User: What surface does this nanobody cover on its target, a nucleotidyltransferase from Cyanophyceae?

Target: MSSRSWQLRVQDILERIDAISELVIEVSFEDVQNNISLTKAILFDLLVIGEASANIDELIRQKYPEIPWRDIISMRNLVIHEYFRVSLEILWDTVKNDLPTLKQQLQNLLEKESQSSQ

Starting nanobody: QVQLQESGGGLVQAGGSLRLSCAASGNIYILASMGWYRQAPGKEREFVASILGEDNTSYADSVKGRFTISRDNAKNTVYLQMNSLKPEDTAVYYCAVRSLFGSRTSTKAKYWGQGTQVTVSS

Computed backbone of the complex, before any changes:
Amino acid sequence: MSSRSWQLRVQDILERIDAISELVIEVSFEDVQNNISLTKAILFDLLVIGEASANIDELIRQKYPEIPWRDIISMRNLVIHEYFRVSLEILWDTVKNDLPTLKQQLQNLLEKESQSSQ
Amino acid sequence: QVQLQESGGGLVQAGGSLRLSCAASGNIYILASMGWYRQAPGKEREFVASILGEDNTSYADSVKGRFTISRDNAKNTVYLQMNSLKPEDTAVYYCAVRSLFGSRTSTKAKYWGQGTQVTVSS
């Protein structure tokens, strides 16, 4: 495994978090409830986050156990197989409360790994 | 609106078993991370177990090997099988619904049940 591969996956995750943030700028929960296209776009970006997380080196994931890797990876399979039973309240809470925290955790990961490789 | 109803608590001798149930009303259980938490007298609420989907489970170290979390999506219900109970397991047990990526050990939750008392006598 090369450091380039897992770093690209982390960048993919950060890009999808930013994409979701862009999708929901000045968007209310009521707007999400009335916009199936917006909901599908958010779900697609969450799937990409889960897939990219699964492709990060296990050794890297073990070094940062505060990041909920298993939950993020498992979410991909749940959305693929159960999307018609998605709770919009939980989805919205994830977008508003969990994704910003995950972004900071991943930025910290990149910073620490850059320092370790020096 | 989501409501969580716990049941199955009670008084049990040390070494005994109890099975807690948490019935959820509403359609949030499929992509919800469900959890059990407990609060002993004079202590802060603490994480016990969580489940995402059917098999993504996590447990506090103090209950590993003794407690098993499971869910029945057809009944919209989450269970906590508690075996080899100890007096230190005495607490009010709460069912909770969490966001998808929230820390499993965090006491932040979207919805909480009212709690069910578990008392383990020596």

Reply: It covers a mostly helical patch, where the target's M75, L78, I90 and T94 offer packing surface and R70, D71, D93 and D98 supply charge. Numbering runs sequentially along each chain, not by an antibody scheme. All structures here are modelled, so every effect on binding is a prediction.

User: Is the nanobody a worse binder after Y29F+S99E+L100F than at the start?

Reply: Yes, it is predicted to bind worse. Originally, the binder's Y29 in CDR1 packs on the target's R85, while in CDR3, S99 hydrogen-bonds to D98 and L100 packs on I90 and T94. The variant has no reliable placement. Glutamate near the target's D93 and D98 may be repelled, but the edits aren't separated.

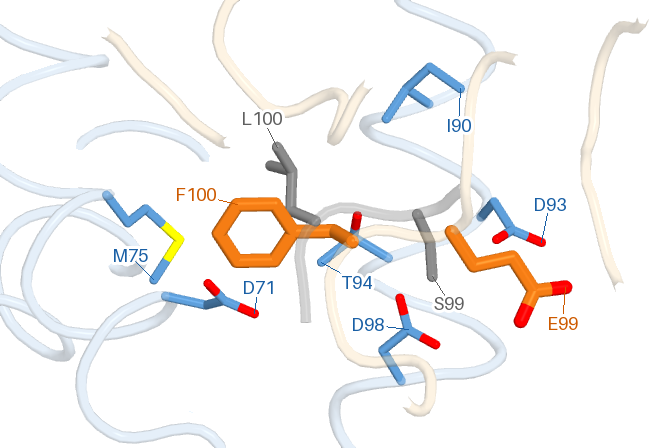
L100F and S99E near the target's I90, D93, T94 and D98, with old side chains gray, new ones orange and target residues blue. Each close-up shows one of several predicted models, with close polar atoms joined by dashes; the text goes by what most predictions agree on, which may be fewer bonds.

User: What's the verdict on S99T?

Reply: Favourable: predicted binding improves, making this the best design so far. Like serine, threonine packs on the target's D93 and hydrogen-bonds to D98. The contacts don't explain the gain, though its branched side chain might steady the loop.

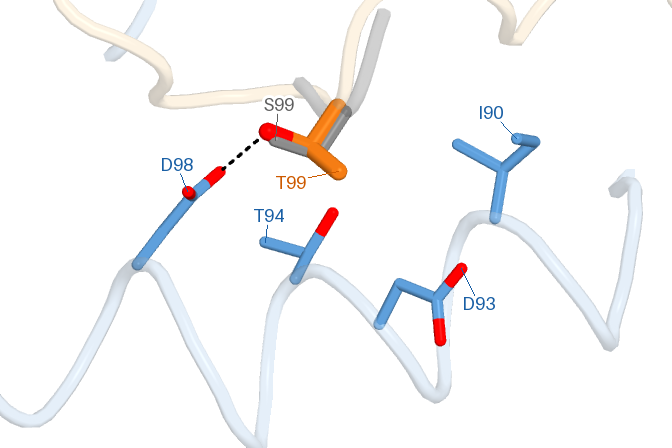
S99T beside the target's D93 and D98.

User: Is the I30L+R104Q+Y111F variant a stronger binder than that?

Reply: No, it is predicted to be far weaker, with no dependable pose. Beforehand, the binder's I30 packs on the target's R85, R104 has no steady partner, and Y111 hydrogen-bonds to E89. Phenylalanine lacks the hydroxyl for such a bond, but any of these edits could be responsible.

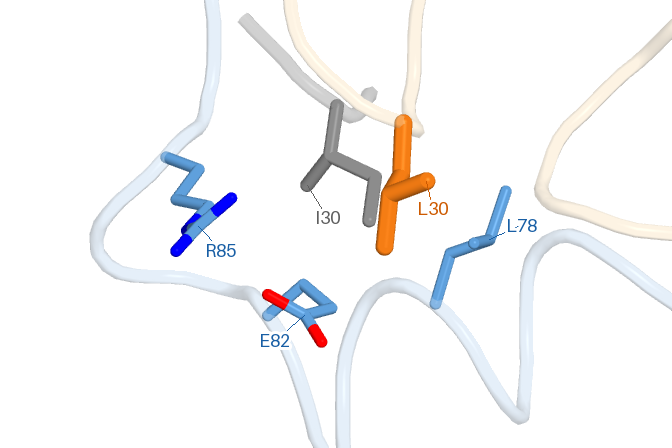
I30L near the target's L78, E82 and R85.

User: True or false: N56L+F101Y+Y111K weakens binding.

Reply: True, predicted binding is far weaker, and the placement is uncertain. The binder's N56 in CDR2 normally hydrogen-bonds to the target's R70 backbone, D71 and S74, which a leucine side chain cannot do. F101 occupies a greasy pocket lined by the target's L46, I72, M75 and L99, which may resist a hydroxyl. Y111's bond to E89 is also at stake, so the blame stays unassigned.

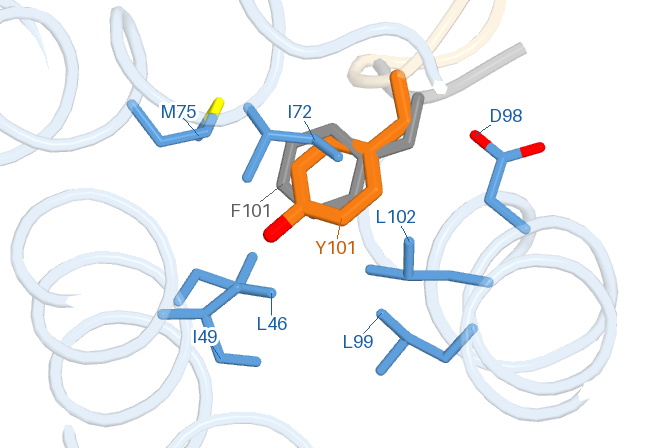
F101Y among the target's L46, I72, M75 and L99.

User: Does L100F alone make a worse binder than the best design so far?

Reply: Yes, the prediction is worse. Either side chain packs on the target's M75, I90 and T94, and the backbone bond to T94 remains. The ring gains no partner while the binder's Y29 loses contact with R85, so the extra bulk may shift the binder.

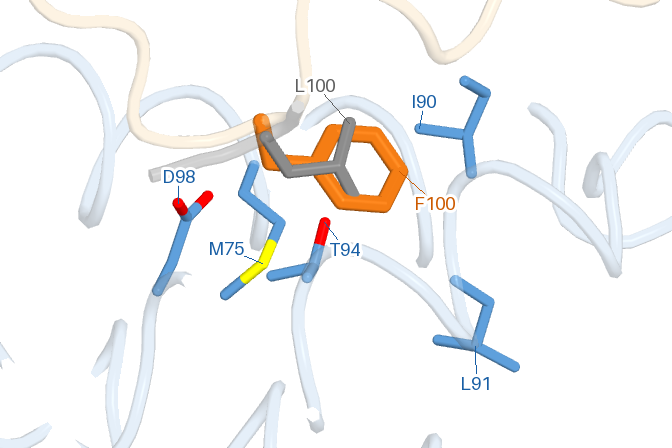
L100F against the target's M75, I90 and T94.

User: What's the verdict on F101G?

Reply: Unfavourable, with far weaker predicted binding and no trustworthy pose. Glycine has no side chain to replace the ring among the target's L46, I72, M75 and L99. That probably empties the pocket and may loosen CDR3.

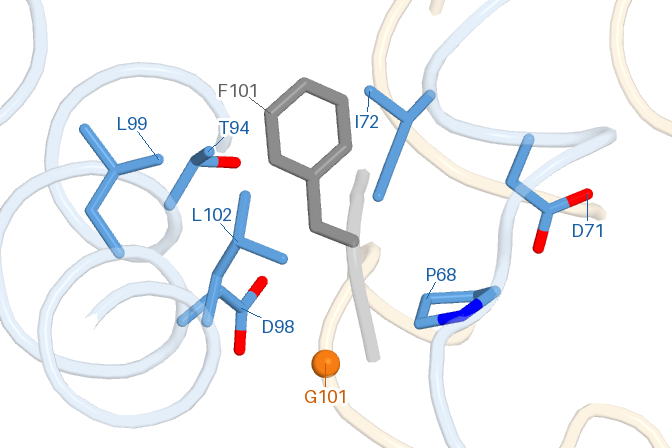
F101G near the target's I72, T94, D98 and L99.

User: Is the I28S+L52F+L100F variant a stronger binder?

Reply: Yes, it is predicted to be stronger, and these edits join S99T in the best design so far. In CDR2, F52 keeps leucine's contacts with the target's D71 and L78 and adds S74 and M75. F100 now reaches V86 and L91 too. In CDR1, S28 grazes R85 and S87, where isoleucine had no steady contact. Since L100F alone fares worse, the gain seems to need at least one companion edit.

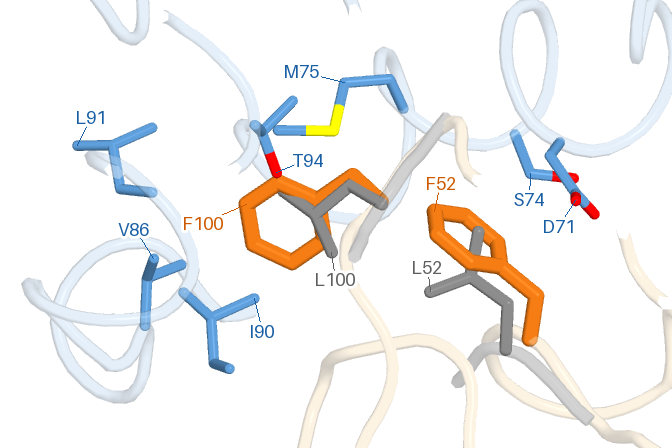
L100F and L52F around the target's S74, M75, V86 and L91.

User: True or false: F101W makes it a weaker binder.

Reply: True, it is expected to become weaker. Tryptophan keeps phenylalanine's contacts and adds the target's D71 and L102, while the binder's N56 gains packing on S74. Touching more residues need not mean fitting better: the double ring may crowd the pocket.

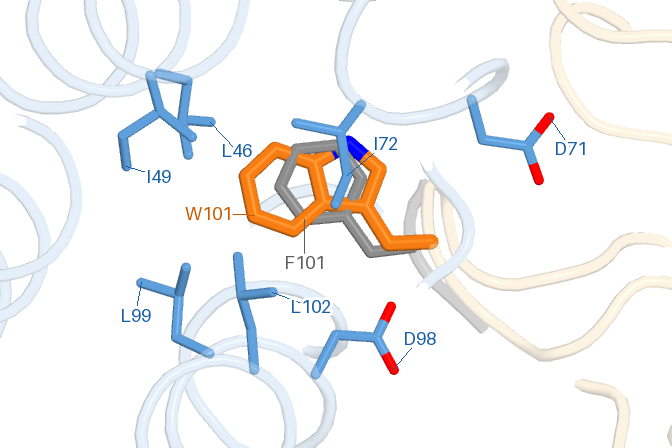
F101W among the target's L46, D71, I72, L99 and L102.

User: Is it a worse binder after S28L?

Reply: Yes, far worse in the prediction. Serine brushes the target's R85 and S87, and leucine brushes only S87. That small change hardly explains the drop, though a bulky, greasy side chain may suit this polar edge poorly.

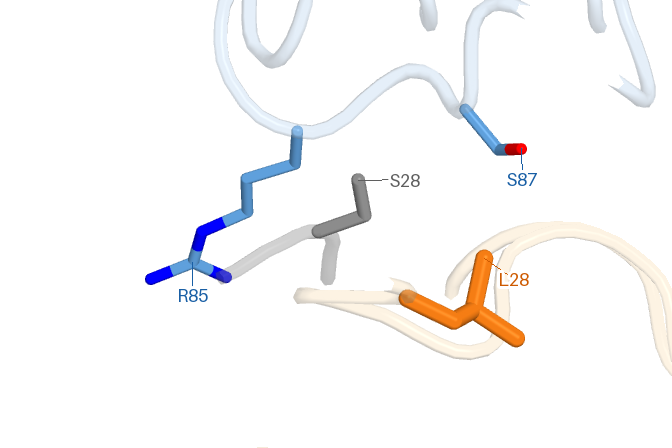
S28L beside the target's R85 and S87.

User: What's the verdict on L31I+F100L+F101Y?

Reply: Unfavourable, with far weaker computed binding. The binder's I31 keeps the target's R85 but loses leucine's contacts with L78 and E82. L100 retains the ring's partners. Y101 loses L46 and gains P68 and D71, and it hydrogen-bonds to D98's backbone, while the binder's backbone bonds to D98 from 101 and G102 vanish. The binder's Q1 gains a backbone bond to E89. A displaced CDR3 is plausible, but no edit is isolated.

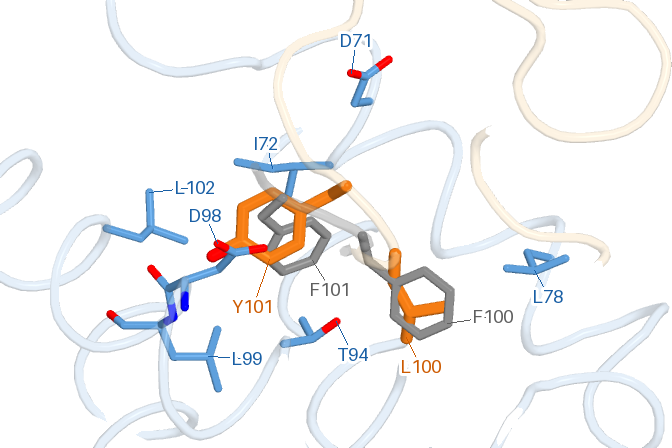
F101Y and F100L near the target's D71, I72, T94 and D98.

User: Is the F101L variant a stronger binder?

Reply: Yes, it is predicted to be stronger and becomes the best design so far. Leucine gives up the target's L46, T94 and L99, but keeps I72, M75 and the backbone bond to D98, and adds D71. The binder's D55 also gains a backbone bond to R70. A smaller hydrophobic side chain may let the binder settle more comfortably.

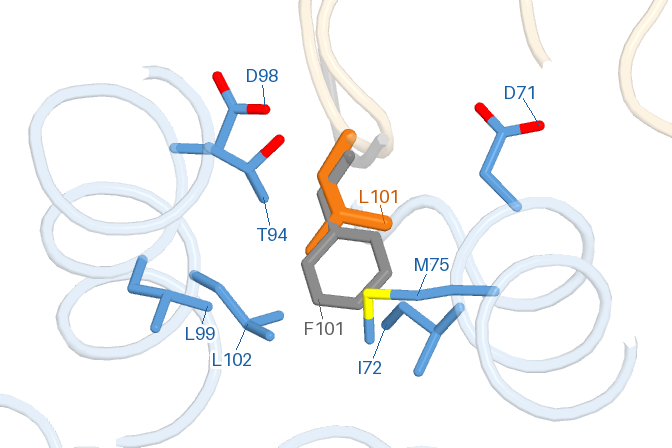
F101L beside the target's D71, I72, M75 and D98.

User: True or false: K108A weakens binding.

Reply: False, predicted binding strengthens, so the edit is carried forward. Neither side chain at this CDR3 position contacts the target steadily, and the binder's R98 even loses a salt bridge with the target's D71. The contacts leave the gain unexplained.

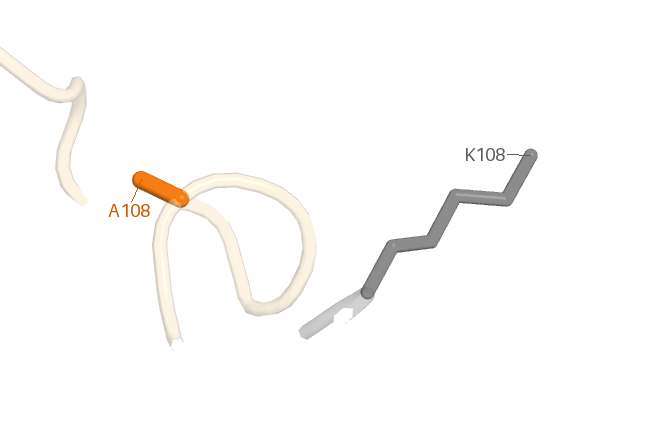
K108A, with the old binder laid onto the new pose and no target residue close enough to draw.

User: Is it a worse binder after A32L than the best design so far?

Reply: Yes, it is modelled as worse. Alanine in CDR1 has no steady contact, whereas leucine packs on the target's L78, E82, R85 and V86. The binder's N56, R71 and N73 also gain contacts with the target's R70, E82 and R85, respectively. These additions don't explain a loss, although they may reflect a less favourable seating.

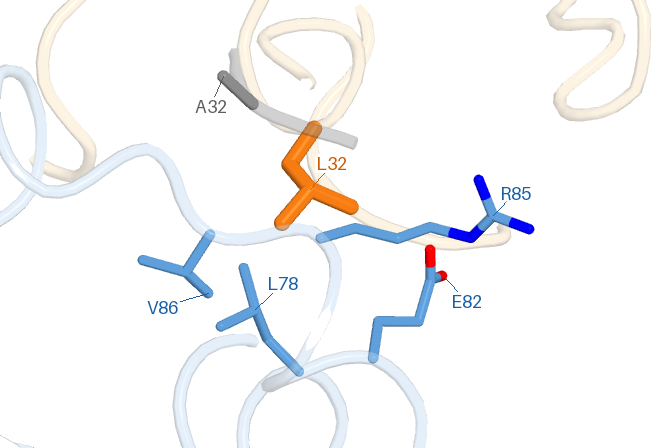
A32L against the target's L78, E82, R85 and V86.

User: What's the verdict on K110A?

Reply: Unfavourable: predicted binding is far weaker. This CDR3 lysine packs on the target's I90 and D93 and forms a salt bridge with D93. Alanine, short and uncharged, does neither, which probably explains the drop. A new salt bridge from the binder's R104 to D71 doesn't compensate.

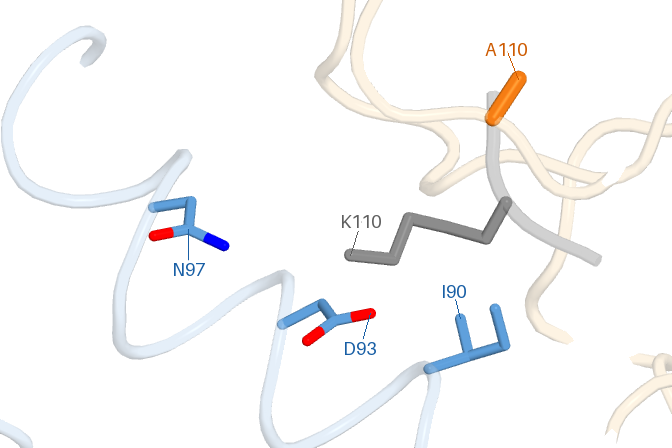
K110A near the target's I90, D93 and N97.

User: Is the F100Y variant a stronger binder?

Reply: No, it is predicted to bind about as well, so phenylalanine stays. Tyrosine keeps the packing on the target's M75, L78, I90, L91 and T94, loses V86, and hydrogen-bonds to the backbone of S87. That bond may just repay the cost of burying a hydroxyl.

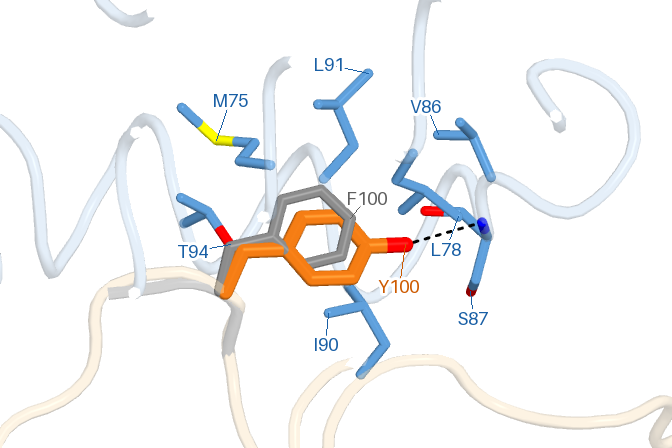
F100Y among the target's M75, V86, S87 and I90.

User: True or false: F52Q makes it a weaker binder.

Reply: True, it is predicted to weaken. Glutamine hydrogen-bonds to the target's S74 and D71 backbone and still packs on S74 and L78, but loses the ring's packing on D71 and M75. The binder's N56 also shifts its bond from R70's backbone to its side chain and gains packing on S74. Broad nonpolar cover seems worth more here than added hydrogen bonds.

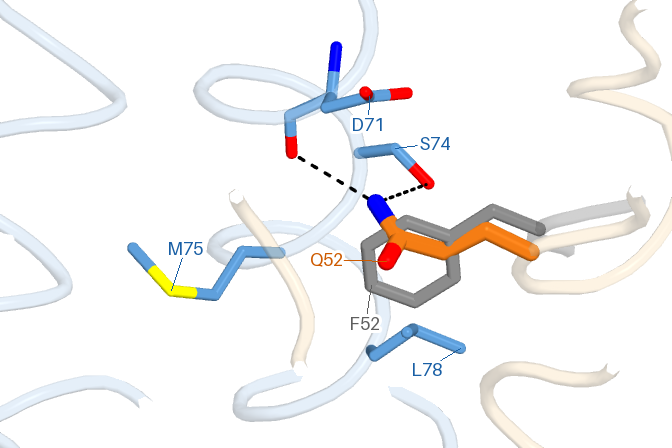
F52Q beside the target's D71, S74, M75 and L78.

User: Is it a worse binder after N27Q?

Reply: Yes, the prediction is worse. Neither amide holds a steady contact with the target, so the interface offers no explanation. An effect on CDR1's shape is possible.

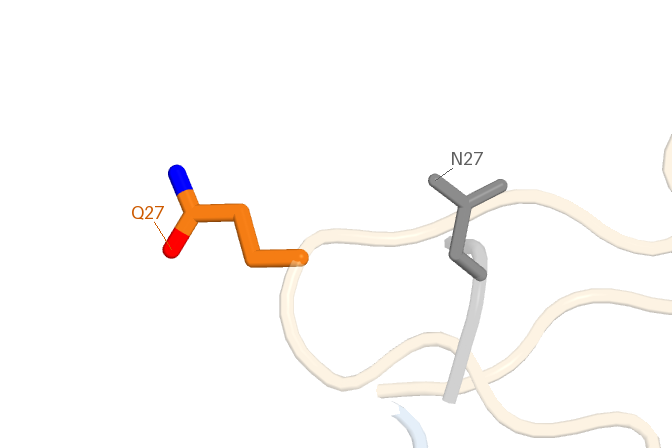
N27Q, with the old binder laid onto the new pose and no target residue near enough to draw.

User: What's the verdict on S28P+L31K+L101I?

Reply: Unfavourable, with far weaker predicted binding. The binder's P28 loses serine's light touch on the target's R85, while K31 forms a salt bridge with E82 where leucine by now has no steady contact. I101 trades D71 for T94 and loses the backbone bond to D98, and the binder's V97 leaves I90. The lost bond may matter, but these effects cannot be separated.

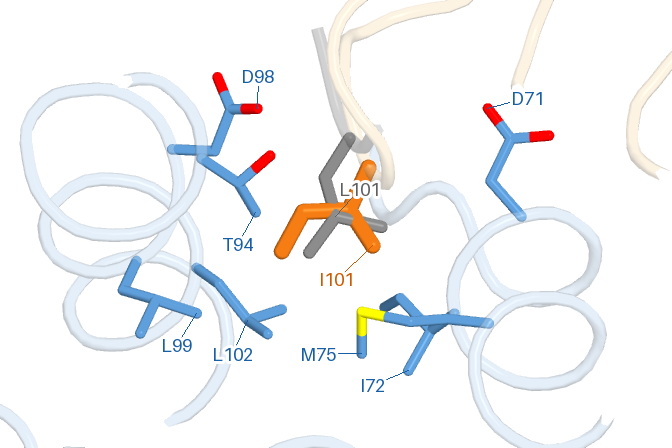
L101I near the target's D71, I72, M75, T94 and D98.

User: Which design is best overall?

Reply: The one carrying I28S+L52F+S99T+L100F+F101L+K108A. It is predicted to bind far better than the start, with a confidently modelled interface.

Final nanobody: QVQLQESGGGLVQAGGSLRLSCAASGNSYILASMGWYRQAPGKEREFVASIFGEDNTSYADSVKGRFTISRDNAKNTVYLQMNSLKPEDTAVYYCAVRTFLGSRTSTAAKYWGQGTQVTVSS

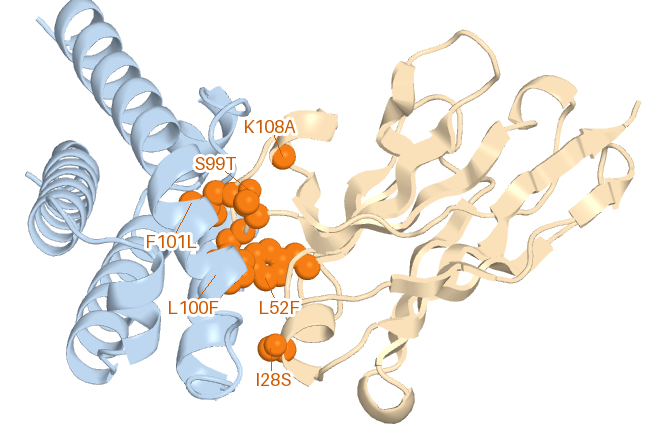
The whole final complex, with the target pale blue, the binder pale orange and side chains that differ from the start as orange spheres.

User: What does this target want from a binder?

Reply: The predictions favor hydrophobic side chains of the right size around the target's M75. On the binder, that means phenylalanine over glutamine at 52, leucine over phenylalanine, tryptophan or glycine at 101, and phenylalanine or tyrosine at 100, where the ring's value depends on accompanying edits.

Polar contacts surround that core. The predictions favor the binder's K110 pairing with the target's D93, and threonine at 99 bonding to D98. The best model also keeps N56 bonded to the target's R70, D71 and S74, and backbone bonds from CDR3 to T94 and D98.

They argue against leucine at the binder's 28 or 32, glutamine at 27, stripping the side chain from 101 or 110, and adding bulk merely to touch more of the target.